User: The target is lactoylglutathione lyase from Pseudoalteromonas: MQVDDIRAFVPSKNYQQSQAFYKAFGFELTSVSDTLCLCESGECGFFLQDFYQPQLANNLMLQLSVLDIDEVYSQLRRLNDFNVKYSDITQKPWGKEFSLWGPAGELWQIIEFI

The starting antibody Fv, numbered sequentially along each chain: VH: EVQLVQSGAEVKKPGASVKVSCKASGYTFTNYDVYWVRQAPGQGLEWIGEIDPSDGKTNFNEKFKSRATLTVDTSTSTAYLELSSLRSEDTAVYYCARDDFFDYWGQGTLVTVSS VL: DIQMTQSPSSLSASVGDRVTITCKASQNIGIALAWFQQKPGKAPKGLIYSAFALLSGVPSRFSGSGSGTDFTLTISSLQPEDFATYYCQQFFTYPYTFGQGTKVEIK

Computed backbone of the complex, before any changes:
Amino acid sequence: MQVDDIRAFVPSKNYQQSQAFYKAFGFELTSVSDTLCLCESGECGFFLQDFYQPQLANNLMLQLSVLDIDEVYSQLRRLNDFNVKYSDITQKPWGKEFSLWGPAGELWQIIEFI
Amino acid sequence: EVQLVQSGAEVKKPGASVKVSCKASGYTFTNYDVYWVRQAPGQGLEWIGEIDPSDGKTNFNEKFKSRATLTVDTSTSTAYLELSSLRSEDTAVYYCARDDFFDYWGQGTLVTVSS
Amino acid sequence: DIQMTQSPSSLSASVGDRVTITCKASQNIGIALAWFQQKPGKAPKGLIYSAFALLSGVPSRFSGSGSGTDFTLTISSLQPEDFATYYCQQFFTYPYTFGQGTKVEIK
């Protein structure tokens, strides 16, 4: 089996709000349809969909591996009035990490590996 | 500063209705759901339902669906809970809260139902 | 509806004690569980979301664990400000439901 790519479908509760957040957070958004867009950073991406079930949104967990977690955390702290929540940065043996809940409650583990 | 300010205490007779207000400030009202929760004296918490101020969509605890109405007025950034056909077991403190994570809560509104 | 059952209903403890509170869901909820603290006459306050993740500003003496049906809140070294009632809540499916609460009292 040769695989070209794999992408998650991330739910939104308020699709436009989620689009605005991910754009402000640094993703490039490309519309696929009225209910689906591709969110990209470099060679990485995910789909954001106009679809919400709490069972999906509140159990989805994704990892975002970043090069400079302190810069990402500072950027996130400057974003206002988005429906998001985050933890403090925690030091681990494998690097630094924090949790980010996106606008629909989708959990991102933001990590900088050693 | 995010604030949720609720209307004052109410005393009602069985069979009446009550309407509790929750005025939001310090954030964009339409960006966050409003949740309603109640707590009977000395008891635990009970989720009543939620409303999305951007489009008025609601989700209810089935227990309340026939008697509860959730509305919003986006021009005043105010959410409302109306509970009809009141019974003595509806005596509780009623809270509004912002968002799925209940980050910010109103101060509570005591509703007493007694004959 | 998903029933959330907490244990114990109350406990007495001293400052410095390790306190453990459990919460059991009537069906698999994955990690869609939050923990709240409530002091008398006050609204509840969020502590832990997604079973294990502390909200910003919550002291590191609080920790959460579990997935599926069995969840635990732990306070590693109880402080005077931690005497309160603790609730779990599932946010897996509507209606969202709370446990009945666990009151933590001074011994």

Model: All structures and binding changes here are computed predictions, not measurements.

User: What does heavy N31Y do?

Model: It is favored by the calculation and joins the parent sequence. In CDR-H1, tyrosine keeps asparagine's backbone hydrogen bond to target Q17 and adds packing there, which may outweigh the loss of heavy N31 and T28 hydrogen bonds to target D81. Heavy D99 also gains a salt bridge to target K13.

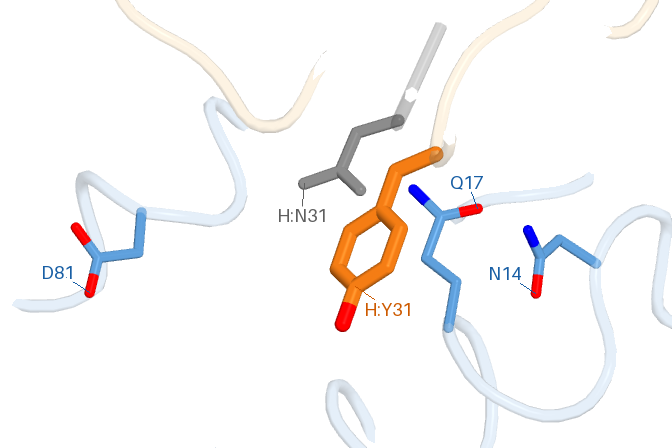
Heavy N31Y near target N14, Q17 and D81, with the old side chain gray, the new one orange and target residues blue. These views use one predicted model apiece and draw its polar contacts as dashes; the text counts only contacts that most of the models share.

User: What about heavy D103N with light F52R and F92R?

Model: This mutant is strongly disfavored, and no reliable complex is predicted. In the parent, light F52 rests against target M61, L107 and Q109, light F92 against target Q55, and heavy D103 grazes target K85. Arginine may be a poor substitute for those rings, but no single edit can be blamed.

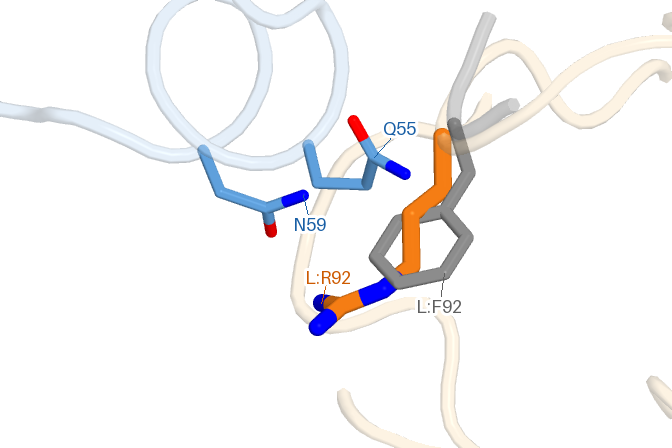
Light F92R near target Q55 and N59.

User: And heavy F101N with light A53F and Y96Q?

Model: The calculation strongly disfavors them and cannot place the antibody with confidence. The edits remove the heavy F101 ring from target K85, W101 and G105, take the light Y96 ring off target P54, and add bulk where light A53 meets target W101. Any of these could contribute.

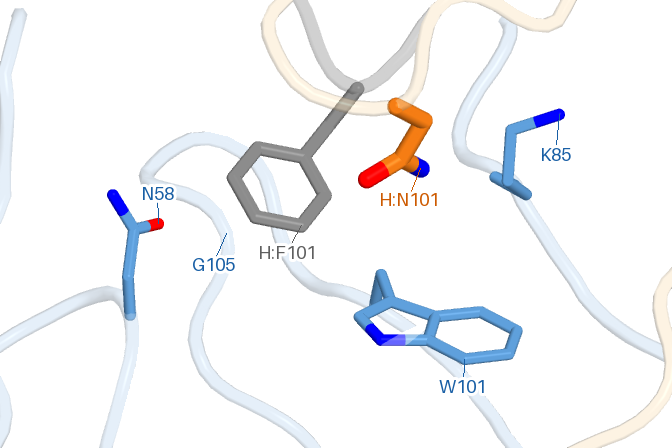
Heavy F101N near target N58, K85, W101 and G105.

User: How do heavy G26A, heavy F102W and light S50Q fare?

Model: They are also heavily disfavored, with no dependable binding arrangement. Light S50 hydrogen-bonds to target W101 in the parent, while heavy G26 and F102 only skim target N83 and K85, respectively. Every replacement is larger, so crowding is possible.

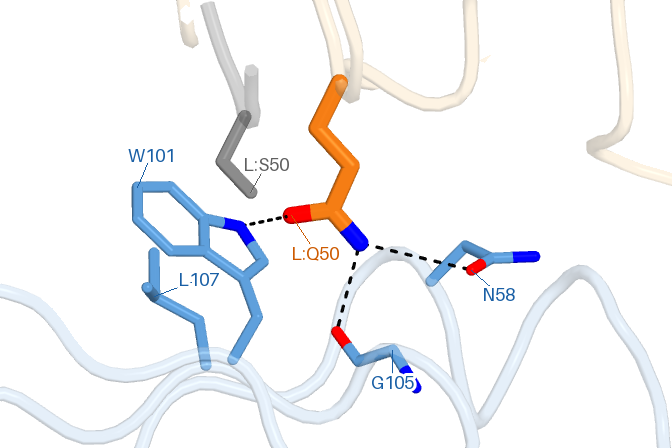
Light S50Q near target N58, W101, G105 and L107.

User: What if heavy F101N comes with light L54M and F92W?

Model: The mutant is disfavored. Light W92 keeps the backbone bond and packing with target Q55 and also reaches N59, while light 54 stays peripheral. Heavy N101 only brushes target N58 and K85. Losing the CDR-H3 ring is a plausible cost, though that edit is never tested alone.

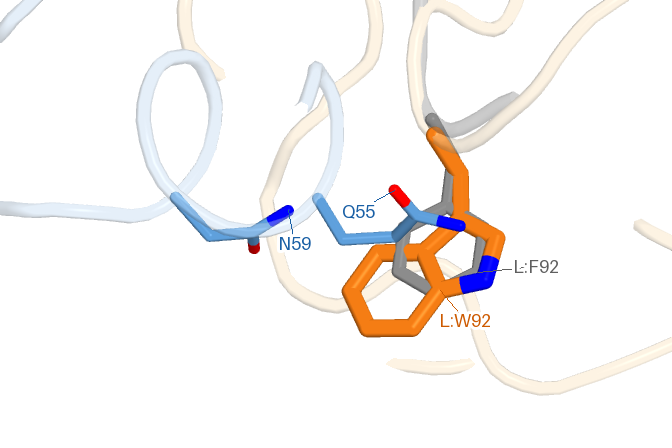
Light F92W near target Q55 and N59.

User: What about light L55Q, in CDR-L2?

Model: The calculation disfavors it. Leucine lies against target K85 and W101. Glutamine keeps the K85 contact and adds a hydrogen bond to it, but leaves W101. Its polar amide may be awkward beside that aromatic surface.

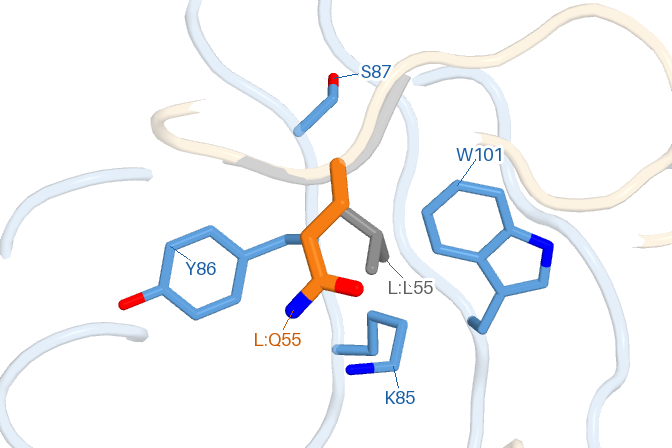
Light L55Q near target K85, Y86, S87 and W101.

User: And heavy Y31G, heavy F102E and light F91L together?

Model: They make little difference, so the parent sequence stays. Heavy G31 loses the bond and packing with target Q17, heavy E102 remains at the fringe of target K85, and light L91 keeps the backbone bond to target N58. Losses and gains could be cancelling, but the contacts show no clear compensation.

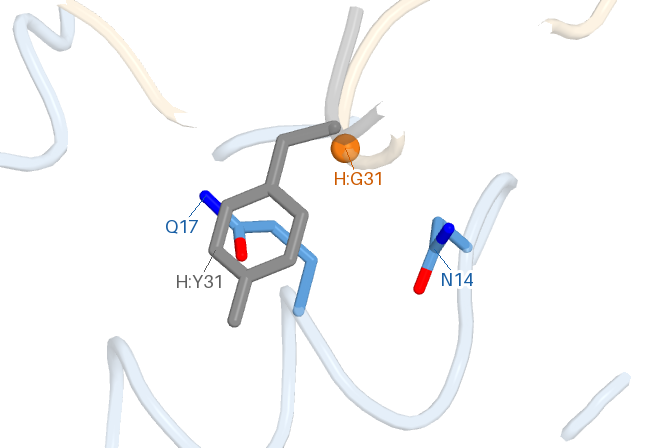
Heavy Y31G near target N14 and Q17.

User: What does heavy Y27F do?

Model: The calculation is indifferent to it. Either ring makes only glancing contact with target N83, so this CDR-H1 hydroxyl appears dispensable.

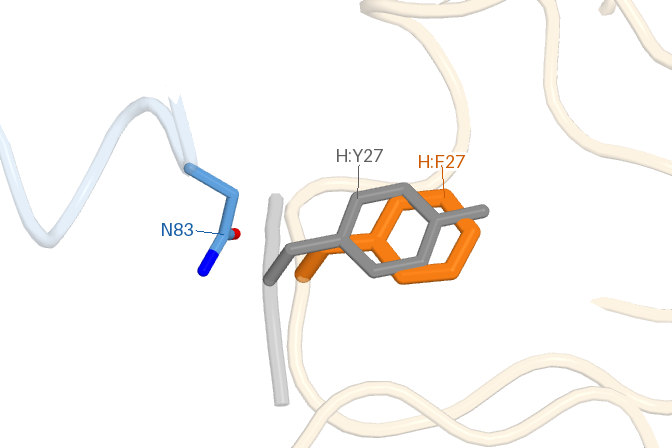
Heavy Y27F near target N83.

User: And heavy Y31T?

Model: Threonine is disfavored. It gives up tyrosine's bond and packing with target Q17, and light Y49 and S56 lose contacts with target K85 and Y86, respectively. This supports a useful role for tyrosine, although the neutral glycine mutant, with its accompanying edits, shows the ring is not always needed.

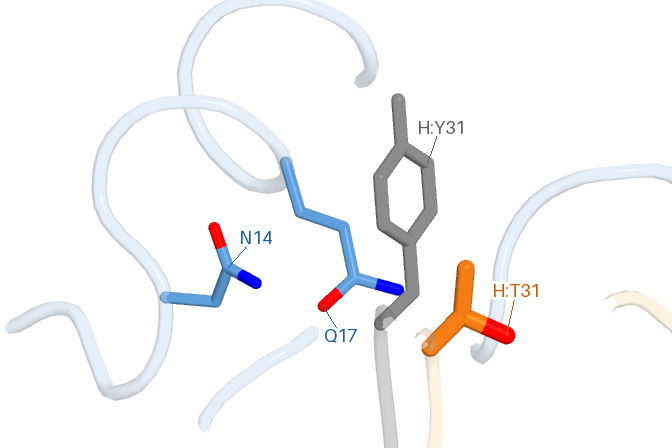
Heavy Y31T near target N14 and Q17.

User: What happens with heavy D103G?

Model: The calculation disfavors it. This CDR-H3 aspartate only grazes target K85, and glycine makes no lasting contact. Light S56 also stops resting on target Y86. A negative charge near the lysine may help, or aspartate may support the loop's shape.

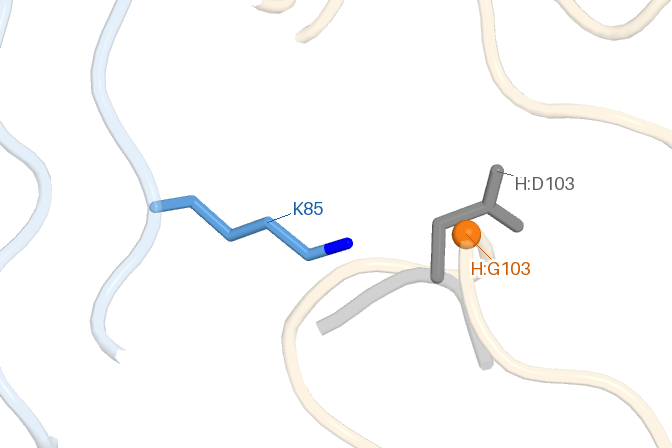
Heavy D103G near target K85.

User: How about light G30S?

Model: It is strongly disfavored, leaving no reliable complex. Glycine's faint contact with target N59 does not explain that. Its CDR-L1 neighbors, light I29 and I31, both bond to N59 through their backbones, so glycine may permit the loop shape they need.

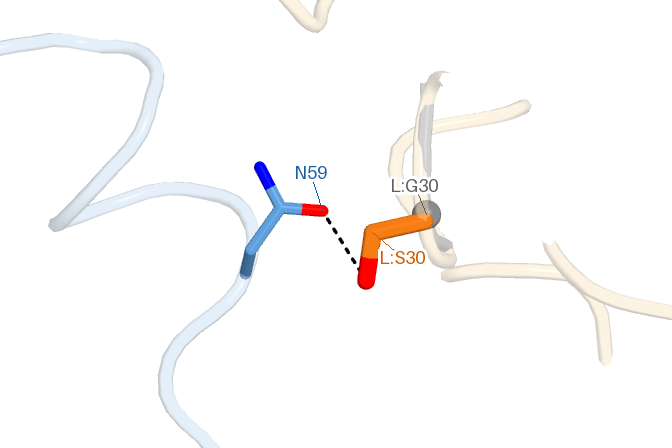
Light G30S near target N59.

User: And light L55G?

Model: The outcome is essentially unchanged, and leucine stays. Glycine loses the packing against target K85 and W101, and light S56 loses its hold on target Y86. The contacts do not explain this tolerance, but it suggests that glutamine's penalty comes from what it introduces rather than from losing leucine.

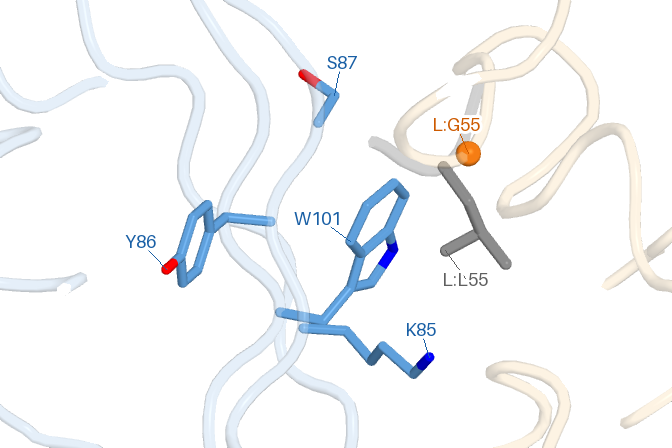
Light L55G near target K85, Y86, S87 and W101.

User: What about light A53K?

Model: The calculation strongly disfavors lysine and yields no trustworthy complex. Alanine in CDR-L2 sits against target W101, where a long, charged side chain may not fit. A need for small size would also agree with the mutant containing light A53F.

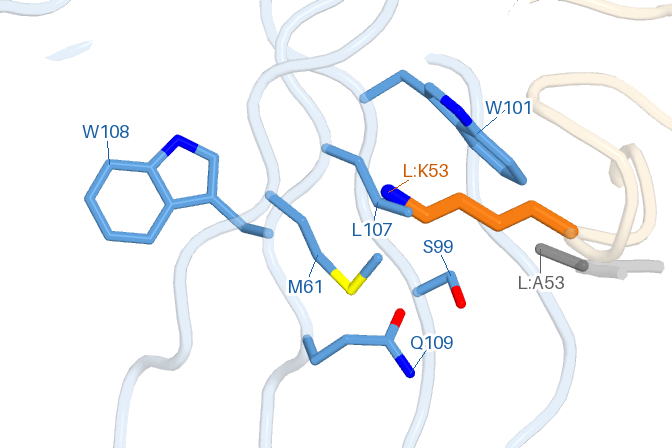
Light A53K laid onto the parent's pose, near target M61, S99, W101, L107 and Q109.

User: What does light Y96F do?

Model: It is favored and enters the parent sequence. Both rings pack against target P54 from CDR-L3. Contacts from light Y49 to target K85 and light F52 to target Q109 drop away, so added contact does not explain the gain. Removing a hydroxyl may simply suit the nonpolar proline surface.

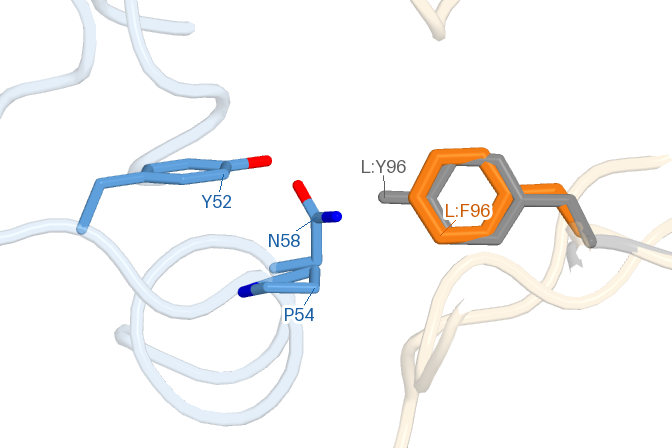
Light Y96F near target Y52, P54 and N58.

User: And light Y94V?

Model: Valine is disfavored by the calculation. Tyrosine also lies against target P54, whereas valine makes no persistent target contact. Aromatic rings pack well on proline, and valine is probably too short to reach.

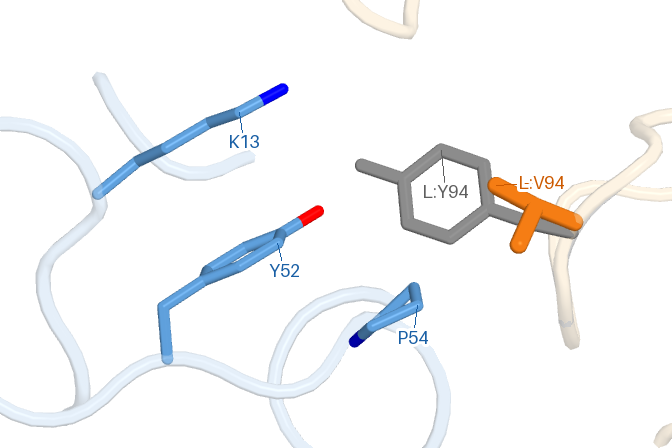
Light Y94V near target K13, Y52 and P54.

User: How about heavy Y32D with light F91N and T93N?

Model: The calculation favors this mutant, which becomes the parent sequence. Heavy D32 trades tyrosine's bond to the target F82 backbone for a hydrogen bond and packing with N83 and a salt bridge to K85. Light N91 preserves the contacts with target N58, and light N93 adds packing to the hydrogen bond with target Q55. Heavy S54 gains a bond to target N14. The new charge pair is an appealing explanation, but the edits share the credit.

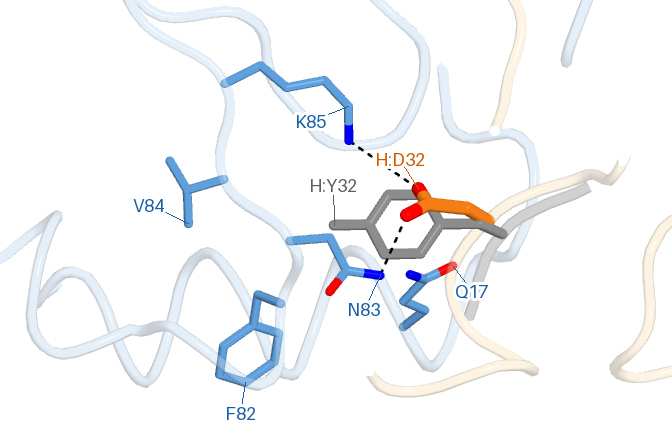
Heavy Y32D near target Q17, F82, N83 and K85.

User: And heavy D33E?

Model: It is about neutral, so aspartate stays. Both acids form a salt bridge with target K13, and glutamate's extra packing there brings no clear benefit. Charge seems to matter more than length.

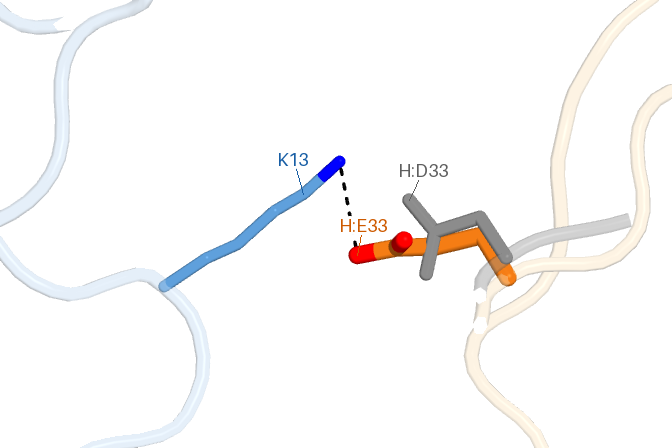
Heavy D33E near target K13.

User: Which design is best overall?

Model: The one carrying heavy N31Y and Y32D with light F91N, T93N and Y96F. It is strongly favored over the start, and its interface is confidently predicted.

Its sequence is: VH: EVQLVQSGAEVKKPGASVKVSCKASGYTFTYDDVYWVRQAPGQGLEWIGEIDPSDGKTNFNEKFKSRATLTVDTSTSTAYLELSSLRSEDTAVYYCARDDFFDYWGQGTLVTVSS VL: DIQMTQSPSSLSASVGDRVTITCKASQNIGIALAWFQQKPGKAPKGLIYSAFALLSGVPSRFSGSGSGTDFTLTISSLQPEDFATYYCQQNFNYPFTFGQGTKVEIK

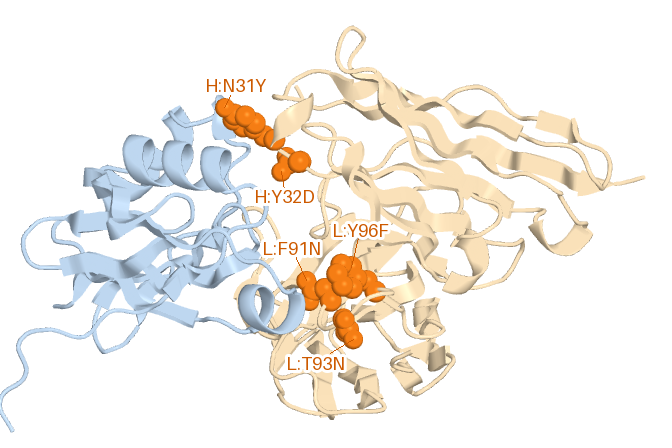
The final complex, with the target pale blue, the binder pale orange and side chains that differ from the start as orange spheres.

User: What does this target want from a binder?

Model: The predictions favor acids facing its lysines: heavy D33 and E50 at target K13, and heavy D32 and D99 at target K85, with heavy D103 worth retaining. They favor aromatic rings at heavy 31 against target Q17 and at light 94 and 96 against target P54, with phenylalanine preferred at 96.

Around target W101, the best design uses heavy F101, light Y49 and small light S50 and A53, while light F52 covers target M61 and L107. Light N91, F92 and N93 hold target N58 and Q55, and the light CDR-L1 backbone holds target N59.

The predictions argue most strongly against serine at light 30, lysine at light 53 and the disfavored combinations that replace light S50, light F52 or heavy F101. They also discourage glutamine at light 55, valine at light 94, threonine at heavy 31 and glycine at heavy 103.